# Side-chain changes in a nanobody against a Sushi domain-containing protein

The target was a Sushi domain-containing protein from Actinomycetota, possibly a single domain of it.

Target sequence: MVNRQVKEPTAFTSPSGNVGCHLDASVARCDIRERSWAPPLRPASCEFAYGQGMTLRPGRPAEFVCSGDSALGVGAELGYGDSITAGTLRCESADTGITCRDTKTRHGFTLSRQAYHLF

Starting nanobody, numbered sequentially along the chain: QVQLVESGGGLVQAGGSLRLSCGASGTTLIPALMGWYRQASGKQRELVASILVLGSAYYADSVKGRFTISRDNAKNTVYLQMNSLKPEDTAVYYCKATITENKKDYDYWGQGTQVTVSS

The predicted pose of the binder on its target:
Amino acid sequence: MVNRQVKEPTAFTSPSGNVGCHLDASVARCDIRERSWAPPLRPASCEFAYGQGMTLRPGRPAEFVCSGDSALGVGAELGYGDSITAGTLRCESADTGITCRDTKTRHGFTLSRQAYHLF
Amino acid sequence: QVQLVESGGGLVQAGGSLRLSCGASGTTLIPALMGWYRQASGKQRELVASILVLGSAYYADSVKGRFTISRDNAKNTVYLQMNSLKPEDTAVYYCKATITENKKDYDYWGQGTQVTVSS
Repeated sequence: MVNRQVKEPTAFTSPSGNVGCHLDASVARCDIRERSWAPPLRPASCEFAYGQGMTLRPGRPAEFVCSGDSALGVGAELGYGDSITAGTLRCESADTGITCRDTKTRHGFTLSRQAYHLF
Repeated sequence: QVQLVESGGGLVQAGGSLRLSCGASGTTLIPALMGWYRQASGKQRELVASILVLGSAYYADSVKGRFTISRDNAKNTVYLQMNSLKPEDTAVYYCKATITENKKDYDYWGQGTQVTVSS
């Protein structure tokens, strides 16, 4: 189990490569390649892709992202049981998916092929 | 073989500006992270600024508001715009790129370019 703290922006991927994440002290952003679940309906205000990405900012609830870019495909593997922390934002890797949370507010998300959770 | 080539260094009066460039060659991969470090004579090398593939950036406190990092992913090139230069900015500036291959990160360094700020 490796728990790493970072000051600079960091990219990482799940062991299978199905989830890719970017993390710094202001934001945790993860995107997913394959999923078995249906996201919420795309909001009318979103003119980009919706349903494959999540974002978490300090002090705010996690939400789906409206974006045409992707966090997939860059960054070293974050092995199961390992974590990266930037400021109050912490992301952990497990065989059940990637979980990112704000350690101060406890807002976060879990993202995997089988399920998502916003909390 | 990946090579990083810095340019744009030189001698400038205090209050002046320089723009550093660093191009990555020998790869078709887009670096996950590119950045600038500096080493003043007799001191340890320190992180100045870094920027993730999607644009999230970090700046050392000593340069915030004066330096701007940017990247052009089509050219695998990172830039550092240095304004309001001070004598304490005098150092060798090194480019770093982190490239992900097979879910592993590899760091590459340039040869360095001298920046000298006279009073």

The site combined strands and loops. The binder's CDR2 lay against target Glu8, Pro9, Thr10, His22 and Asp24, while CDR3 met the target loop from Val74 to Glu77. All structures and binding effects were computed, not measured, and could be mistaken. Each mutant was built on the best design so far, called the reference, and compared with it.

## The three CDRs

Mutant 1, with p.Ala32Asp and p.Leu52His, was predicted to bind far more weakly. Binder Ala32 had grazed target Val74 and Gly75, and Leu52 had rested on target Pro9, Thr10 and His22. No reliable complex emerged, perhaps because both changes brought polar groups to largely nonpolar contacts.

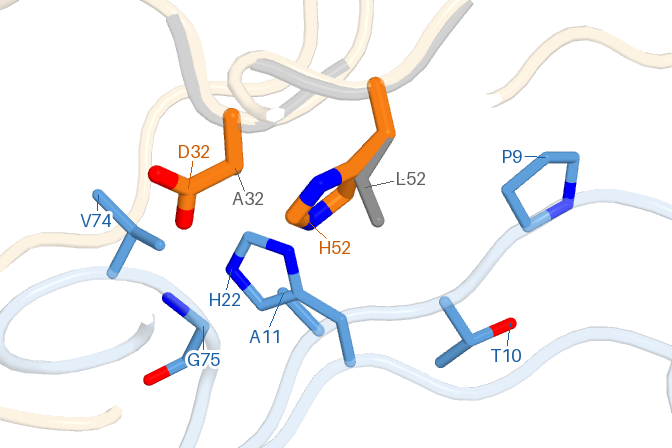
Changes p.Ala32Asp and p.Leu52His on the earlier pose near target Pro9, His22 and Val74, with old side chains gray, new ones orange and target residues blue. Here and below, any dashes link polar atoms that lie close in one sampled model; a bond that most other predictions lack is treated as absent in the text.

The pair p.Ala32Gln and p.Thr100Ile was likely to be highly detrimental to binding. Binder Thr100 had touched target Val74 and Gly75 and hydrogen-bonded to the Gly75 backbone. Isoleucine has no hydroxyl, and glutamine may have crowded the same loop, but the placement was too uncertain to tell.

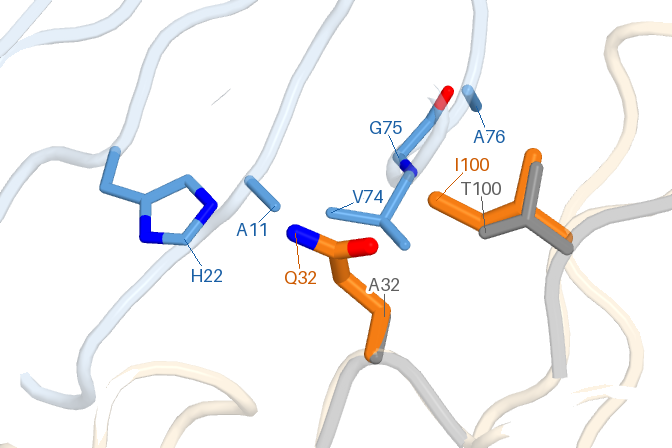
Changes p.Ala32Gln and p.Thr100Ile on the earlier pose, beside target Val74, Gly75 and Ala76.

With p.Leu52Gln and p.Lys103Leu, the modelled binder engaged the target much less readily and could not be placed reliably. Glutamine made position 52 polar, while leucine replaced a lysine that had hydrogen-bonded to the backbones of target Pro15 and Glu77. Either could have been responsible.

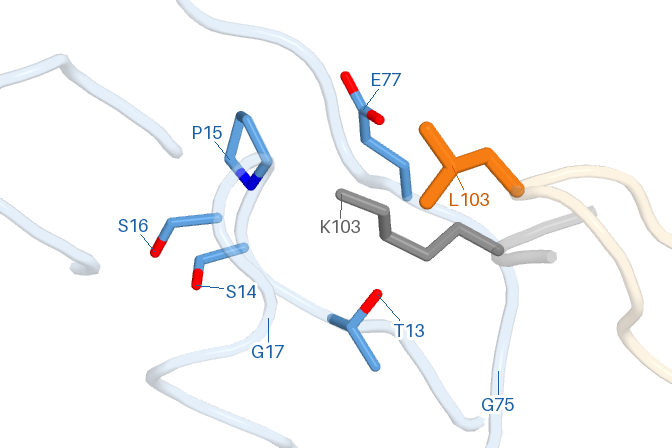
Change p.Lys103Leu on the earlier pose, near target Pro15 and Glu77.

After p.Leu54Phe and p.Asp105Glu, the complex was expected to form far less readily. Binder Leu54 had lain against target His22 and Asp69, and Asp105 against Gly75 and Ala76, with a hydrogen bond to the Ala76 backbone. Both replacements were larger and may not have fitted, although no dependable model showed this.

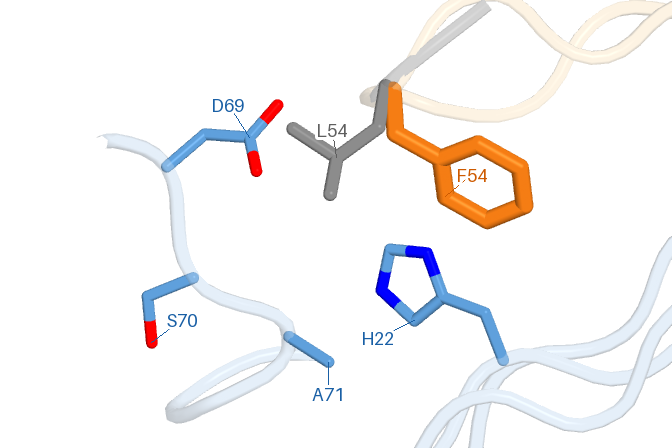
Change p.Leu54Phe on the earlier pose, near target His22 and Asp69.

The p.Leu33Asn and p.Leu54Asn mutant showed a large loss in predicted affinity. The binder's leucines had covered target Glu8 and the His22–Asp69 patch, respectively. Shorter, polar asparagines plausibly offered too little nonpolar surface, and the binding mode became uncertain.

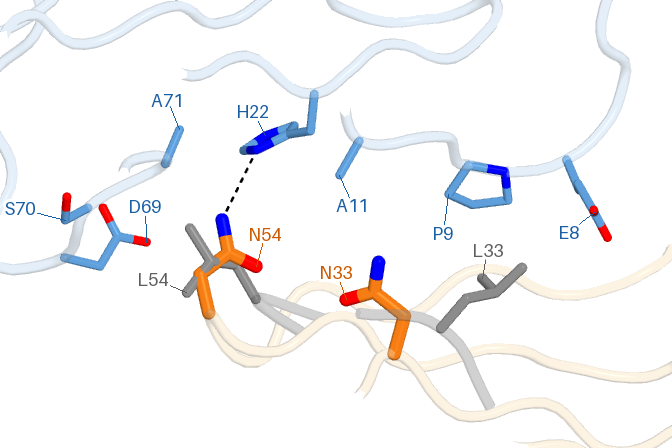
Changes p.Leu33Asn and p.Leu54Asn, with target Glu8, His22 and Asp69.

The computed affinity of the p.Ser50Asp and p.Leu52Ile mutant came out far behind the reference, without a credible complex. Binder Ser50 had hydrogen-bonded to target Glu8, which an aspartate would probably repel. Isoleucine also reshaped the side chain facing target Pro9 and Thr10.

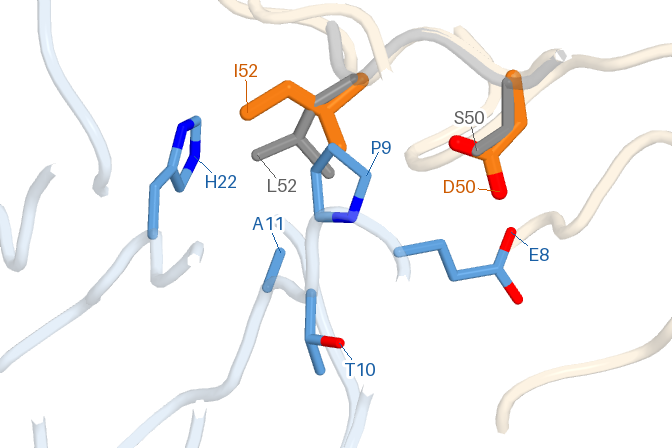
Changes p.Ser50Asp and p.Leu52Ile on the earlier pose, near target Glu8, Pro9 and Thr10.

When p.Leu52Asn and p.Lys103Tyr were applied, predicted binding fell sharply and no clear placement remained. Asparagine shrank the nonpolar surface offered to target Pro9, and tyrosine put a rigid ring where the binder's flexible lysine had reached target Pro15. Their effects could not be separated.

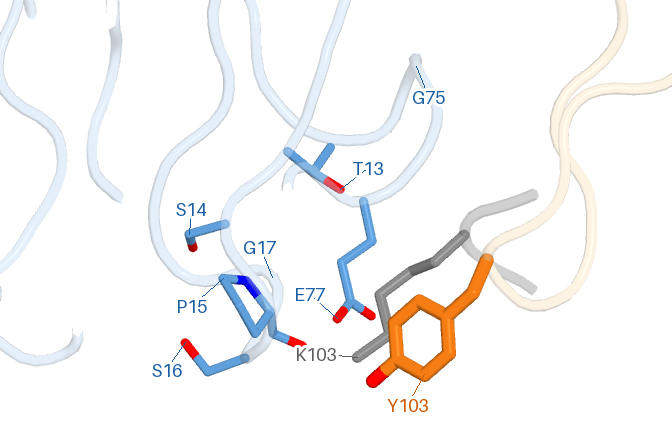
Change p.Lys103Tyr on the earlier pose, near target Pro15 and Glu77.

On its own, p.Leu52Tyr was predicted to be very harmful to binding. The complex could no longer be modelled with confidence, suggesting that the space bounded by target Pro9, Thr10 and His22 suited leucine but not a long aromatic side chain.

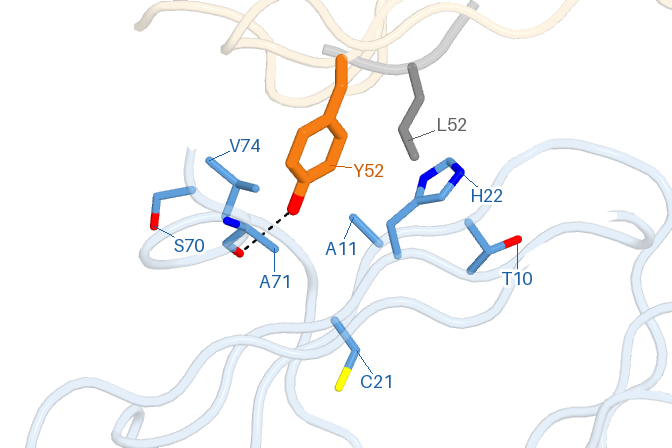
Change p.Leu52Tyr, with target Thr10, Ala11 and His22.

## The flanks of CDR2 and CDR3

Carrying p.Leu33Val and p.Asp105Glu, the binder was expected to recognize the target much less readily. Valine may have fallen short of target Glu8, while glutamate may have overshot the Ala76 backbone. The model was too uncertain to confirm either.

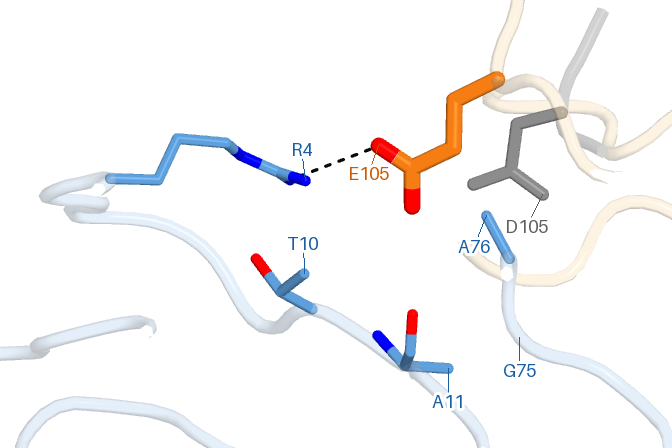
Change p.Asp105Glu, near target Gly75 and Ala76.

With p.Ser50Thr and p.Asp105Glu, the complex was predicted to form far less readily and had no settled geometry. Threonine retained the hydroxyl that binder Ser50 had offered target Glu8, but added a methyl group. Glutamate at binder position 105 had now accompanied large losses with different partners, which cast suspicion on it without isolating it.

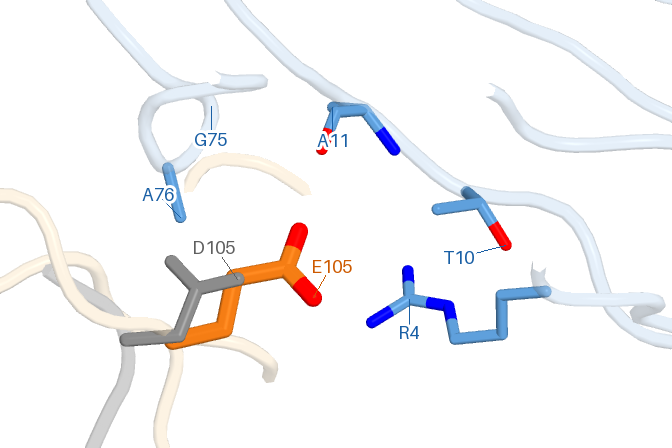
Change p.Asp105Glu in this mutant, with target Ala11, Gly75 and Ala76.

The p.Leu52Asn and p.Tyr58Leu mutant gave a large computed loss in affinity. Binder Tyr58 had stretched along target Lys7, Glu8 and Pro9. Removing its ring together with the neighbouring leucine probably thinned the cover over Pro9, and no trustworthy complex resulted.

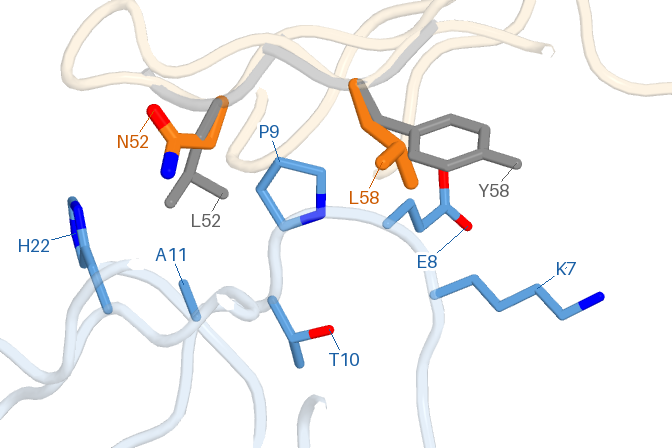
Changes p.Leu52Asn and p.Tyr58Leu on the earlier pose, near target Lys7, Glu8, Pro9 and His22.

In predicted affinity, the p.Val53Pro and p.Asp105Asn mutant came out ahead, and it became the reference. Binder Val53 had only brushed target His22 and Val74, whereas Pro53 settled against His22. Asn105 kept the hydrogen bond to the target Ala76 backbone but left Gly75. Elsewhere, binder Leu54 gained target Ser70 and Ala71, and Thr100 lost Val74. Proline may have stiffened CDR2, and a neutral amide may have suited the backbone better than a charge, but neither was tested alone.

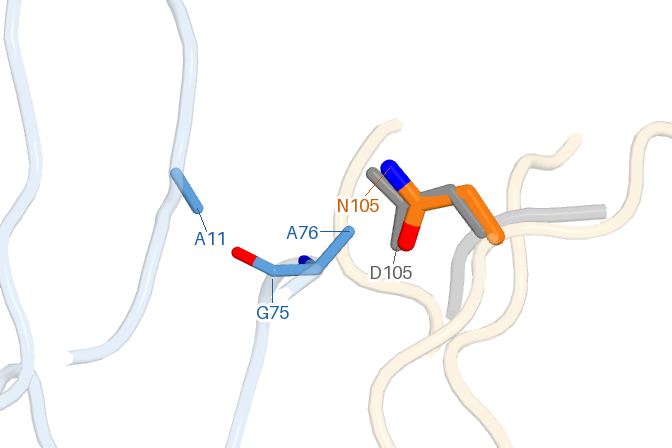
Change p.Asp105Asn, with target Ala11, Gly75 and Ala76.

## CDR2 and the surface around target His22

When p.Leu52Ile was applied to this reference, predicted binding went down. Binder Ile52 still met target Pro9 and His22 but lost Thr10. Because the two side chains are isomers, shape appeared to matter here as well as hydrophobicity.

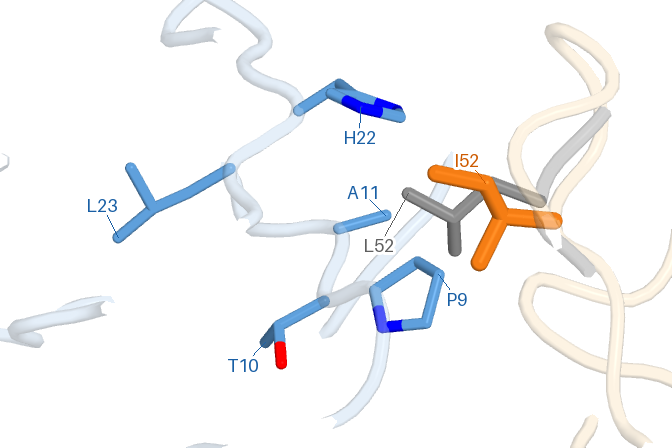
Change p.Leu52Ile, with target Pro9, Thr10 and His22.

The change p.Ser50Phe was likely to benefit binding and was carried forward. In the reference, binder Ser50 made only marginal contact with target Glu8 and Pro9. Phe50 lay against Pro9, His22 and Asp24, apparently filling unused space, and the binder shifted. Its Leu33 and Leu47 gained target Pro9 and its Ala32 gained Val74, while Leu47 left Glu8 and Leu52 left Pro9 and Thr10.

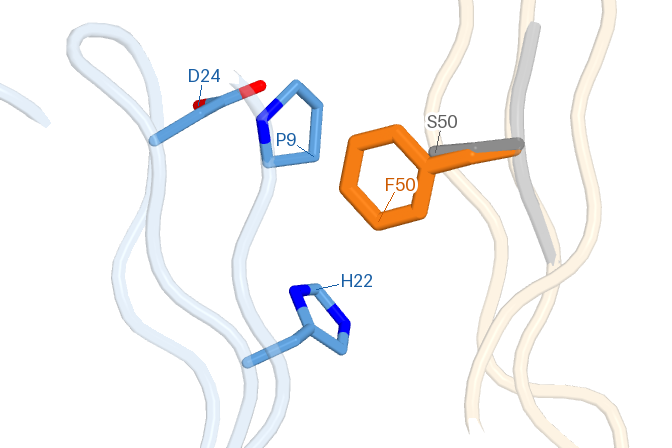
Change p.Ser50Phe near target Pro9, His22 and Asp24, with the old binder laid onto the new pose.

With p.Phe50Tyr and p.Tyr58Glu added, the modelled binder engaged the target more readily, and both changes entered the reference. Binder Tyr50 kept the ring contacts and added hydrogen bonds to target His22 and Asp24. Binder Tyr58 had been touching target Val27 and hydrogen-bonding to Ser26. Glu58 gave up Ser26, stayed on Val27, reached His22 and formed a salt bridge with target Arg57. Both changes plausibly helped, in unknown proportions.

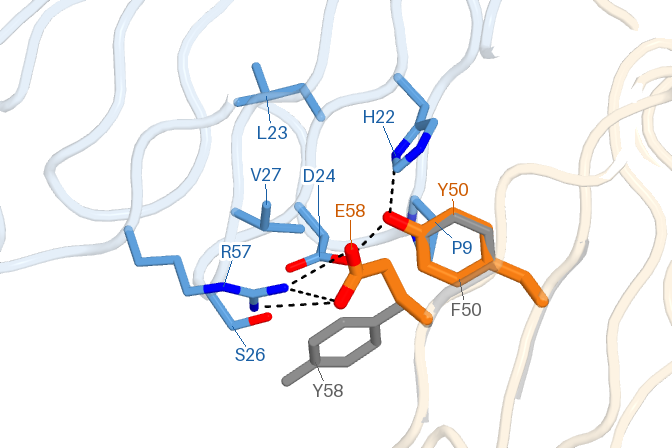
Changes p.Phe50Tyr and p.Tyr58Glu, with target Pro9, His22, Asp24, Ser26, Val27 and Arg57.

## CDR1, CDR2 and the target's Ser70 loop

After p.Leu33Arg and p.Leu54Ile, the complex was expected to form much less readily. Binder Leu33 had rested on target Pro9 and Thr10, an unpromising place for a long, charged side chain. Leu54 had touched target Ser70 and Leu72 and paired with Ser70 backbone to backbone, which branching near the main chain might disturb. No reliable model was available to test either idea.

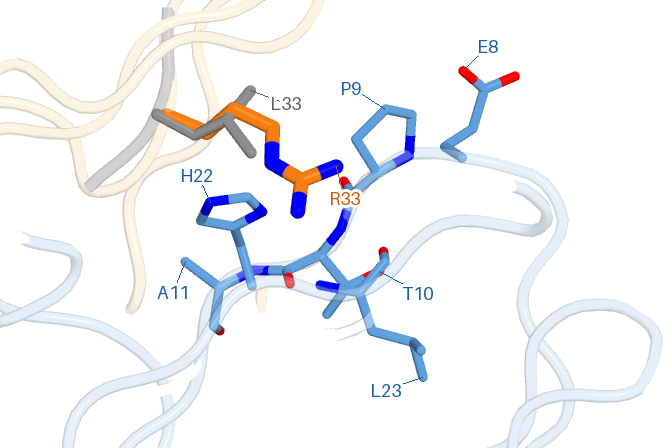
Change p.Leu33Arg on the earlier pose, near target Pro9 and Thr10.

The p.Tyr50Leu and p.Leu54Asn mutant suffered a large predicted loss in affinity, and its placement was unclear. Leucine could not reproduce the tyrosine's hydrogen bonds to target His22 and Asp24, and asparagine was probably a poorer partner for target Leu72.

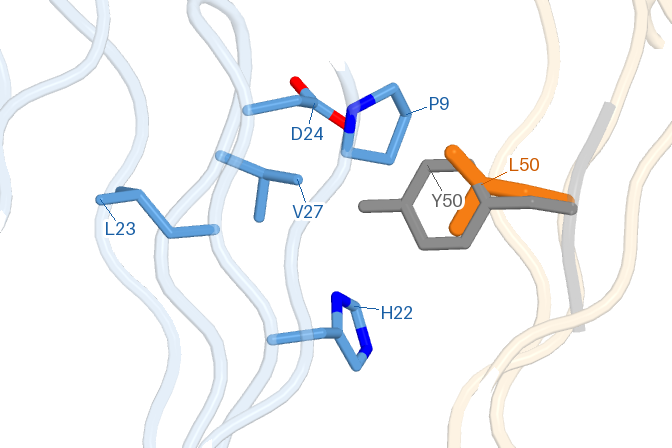
Change p.Tyr50Leu on the earlier pose, near target Pro9, His22 and Asp24.

The computed affinity of the p.Tyr50Ser mutant came out far behind the reference, with no convincing complex. This single change removed the ring spanning target Pro9, His22 and Asp24. Serine had been tolerated in the starting design, so the remodelled interface seemed to have become dependent on that ring.

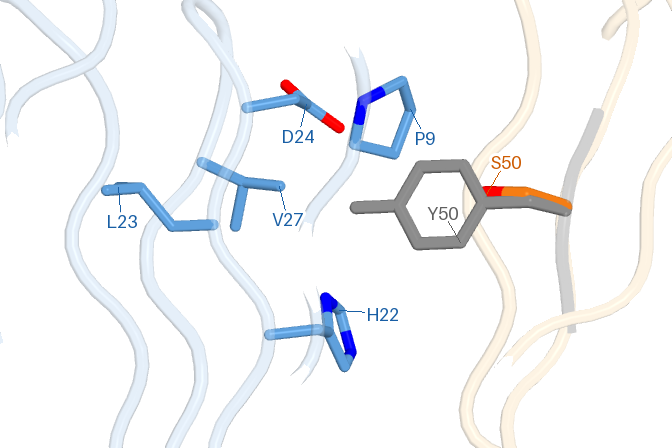
Change p.Tyr50Ser on the earlier pose, near target Pro9, His22 and Asp24.

When p.Leu33Val and p.Ser56Gly were applied, predicted binding decreased. Binder Val33 touched target Ala11 instead of Pro9 and Thr10. Gly56 kept the backbone pairing with target Ser70 but lost the serine's hydrogen bonds to His22 and Arg29 and its contact with Ala71. Binder Leu52 and Pro53 gained target Ala11 and Gly73, respectively, but Lys103 lost its packing against Glu77 and Asn105 lost its bonds to the Ala11 and Ala76 backbones. The smaller side chains may thus have unsettled CDR3 as well.

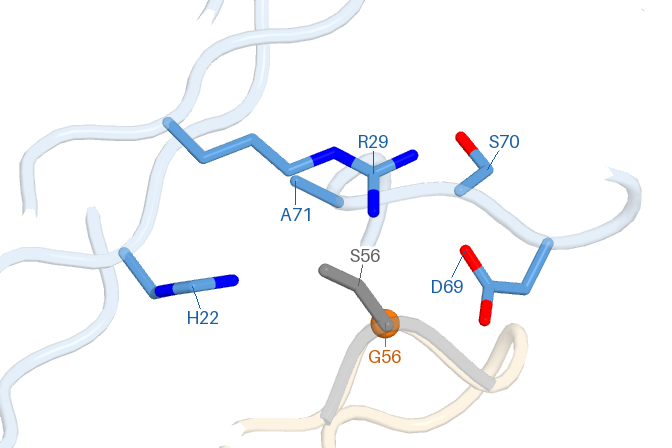
Change p.Ser56Gly, with target His22, Arg29, Ser70 and Ala71.

## The resulting interface

The best design combined p.Ser50Tyr, p.Val53Pro, p.Tyr58Glu and p.Asp105Asn. It was predicted to bind far better than the starting nanobody, with a confidently modelled interface.

Final sequence: QVQLVESGGGLVQAGGSLRLSCGASGTTLIPALMGWYRQASGKQRELVAYILPLGSAEYADSVKGRFTISRDNAKNTVYLQMNSLKPEDTAVYYCKATITENKKNYDYWGQGTQVTVSS

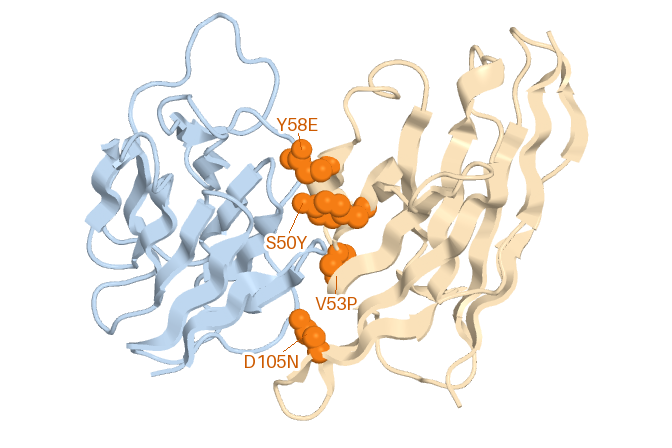
The whole final complex, with the target pale blue, the binder pale orange and side chains differing from the start as orange spheres.

The predictions favored an aromatic ring at binder position 50 over target Pro9, His22 and Asp24, with tyrosine also supplying hydrogen bonds. Around it they favored leucines: at 33 against target Pro9 and Thr10, at 52 against His22 and Ala71, and at 54 against Ser70 and Leu72. Only for position 52 was this supported by single changes.

The preferred polar partners were binder Ser56 for target His22 and Arg29, Glu58 for target Arg57, and Asn105 for the target Ala11 and Ala76 backbones. Binder Lys103 formed a salt bridge with target Glu77, while the untested Tyr37 and Lys96 held target Glu8. Binder Lys64 remained near the like-charged target Arg57.

The predictions most clearly disfavored removing the ring at binder position 50 once the interface had formed around it, and replacing Leu52 with tyrosine or isoleucine. With less certainty, since these occurred only in pairs, they also argued against polar replacements for the leucines, larger side chains at 32, loss of Ser56 or Lys103, and glutamate at 105.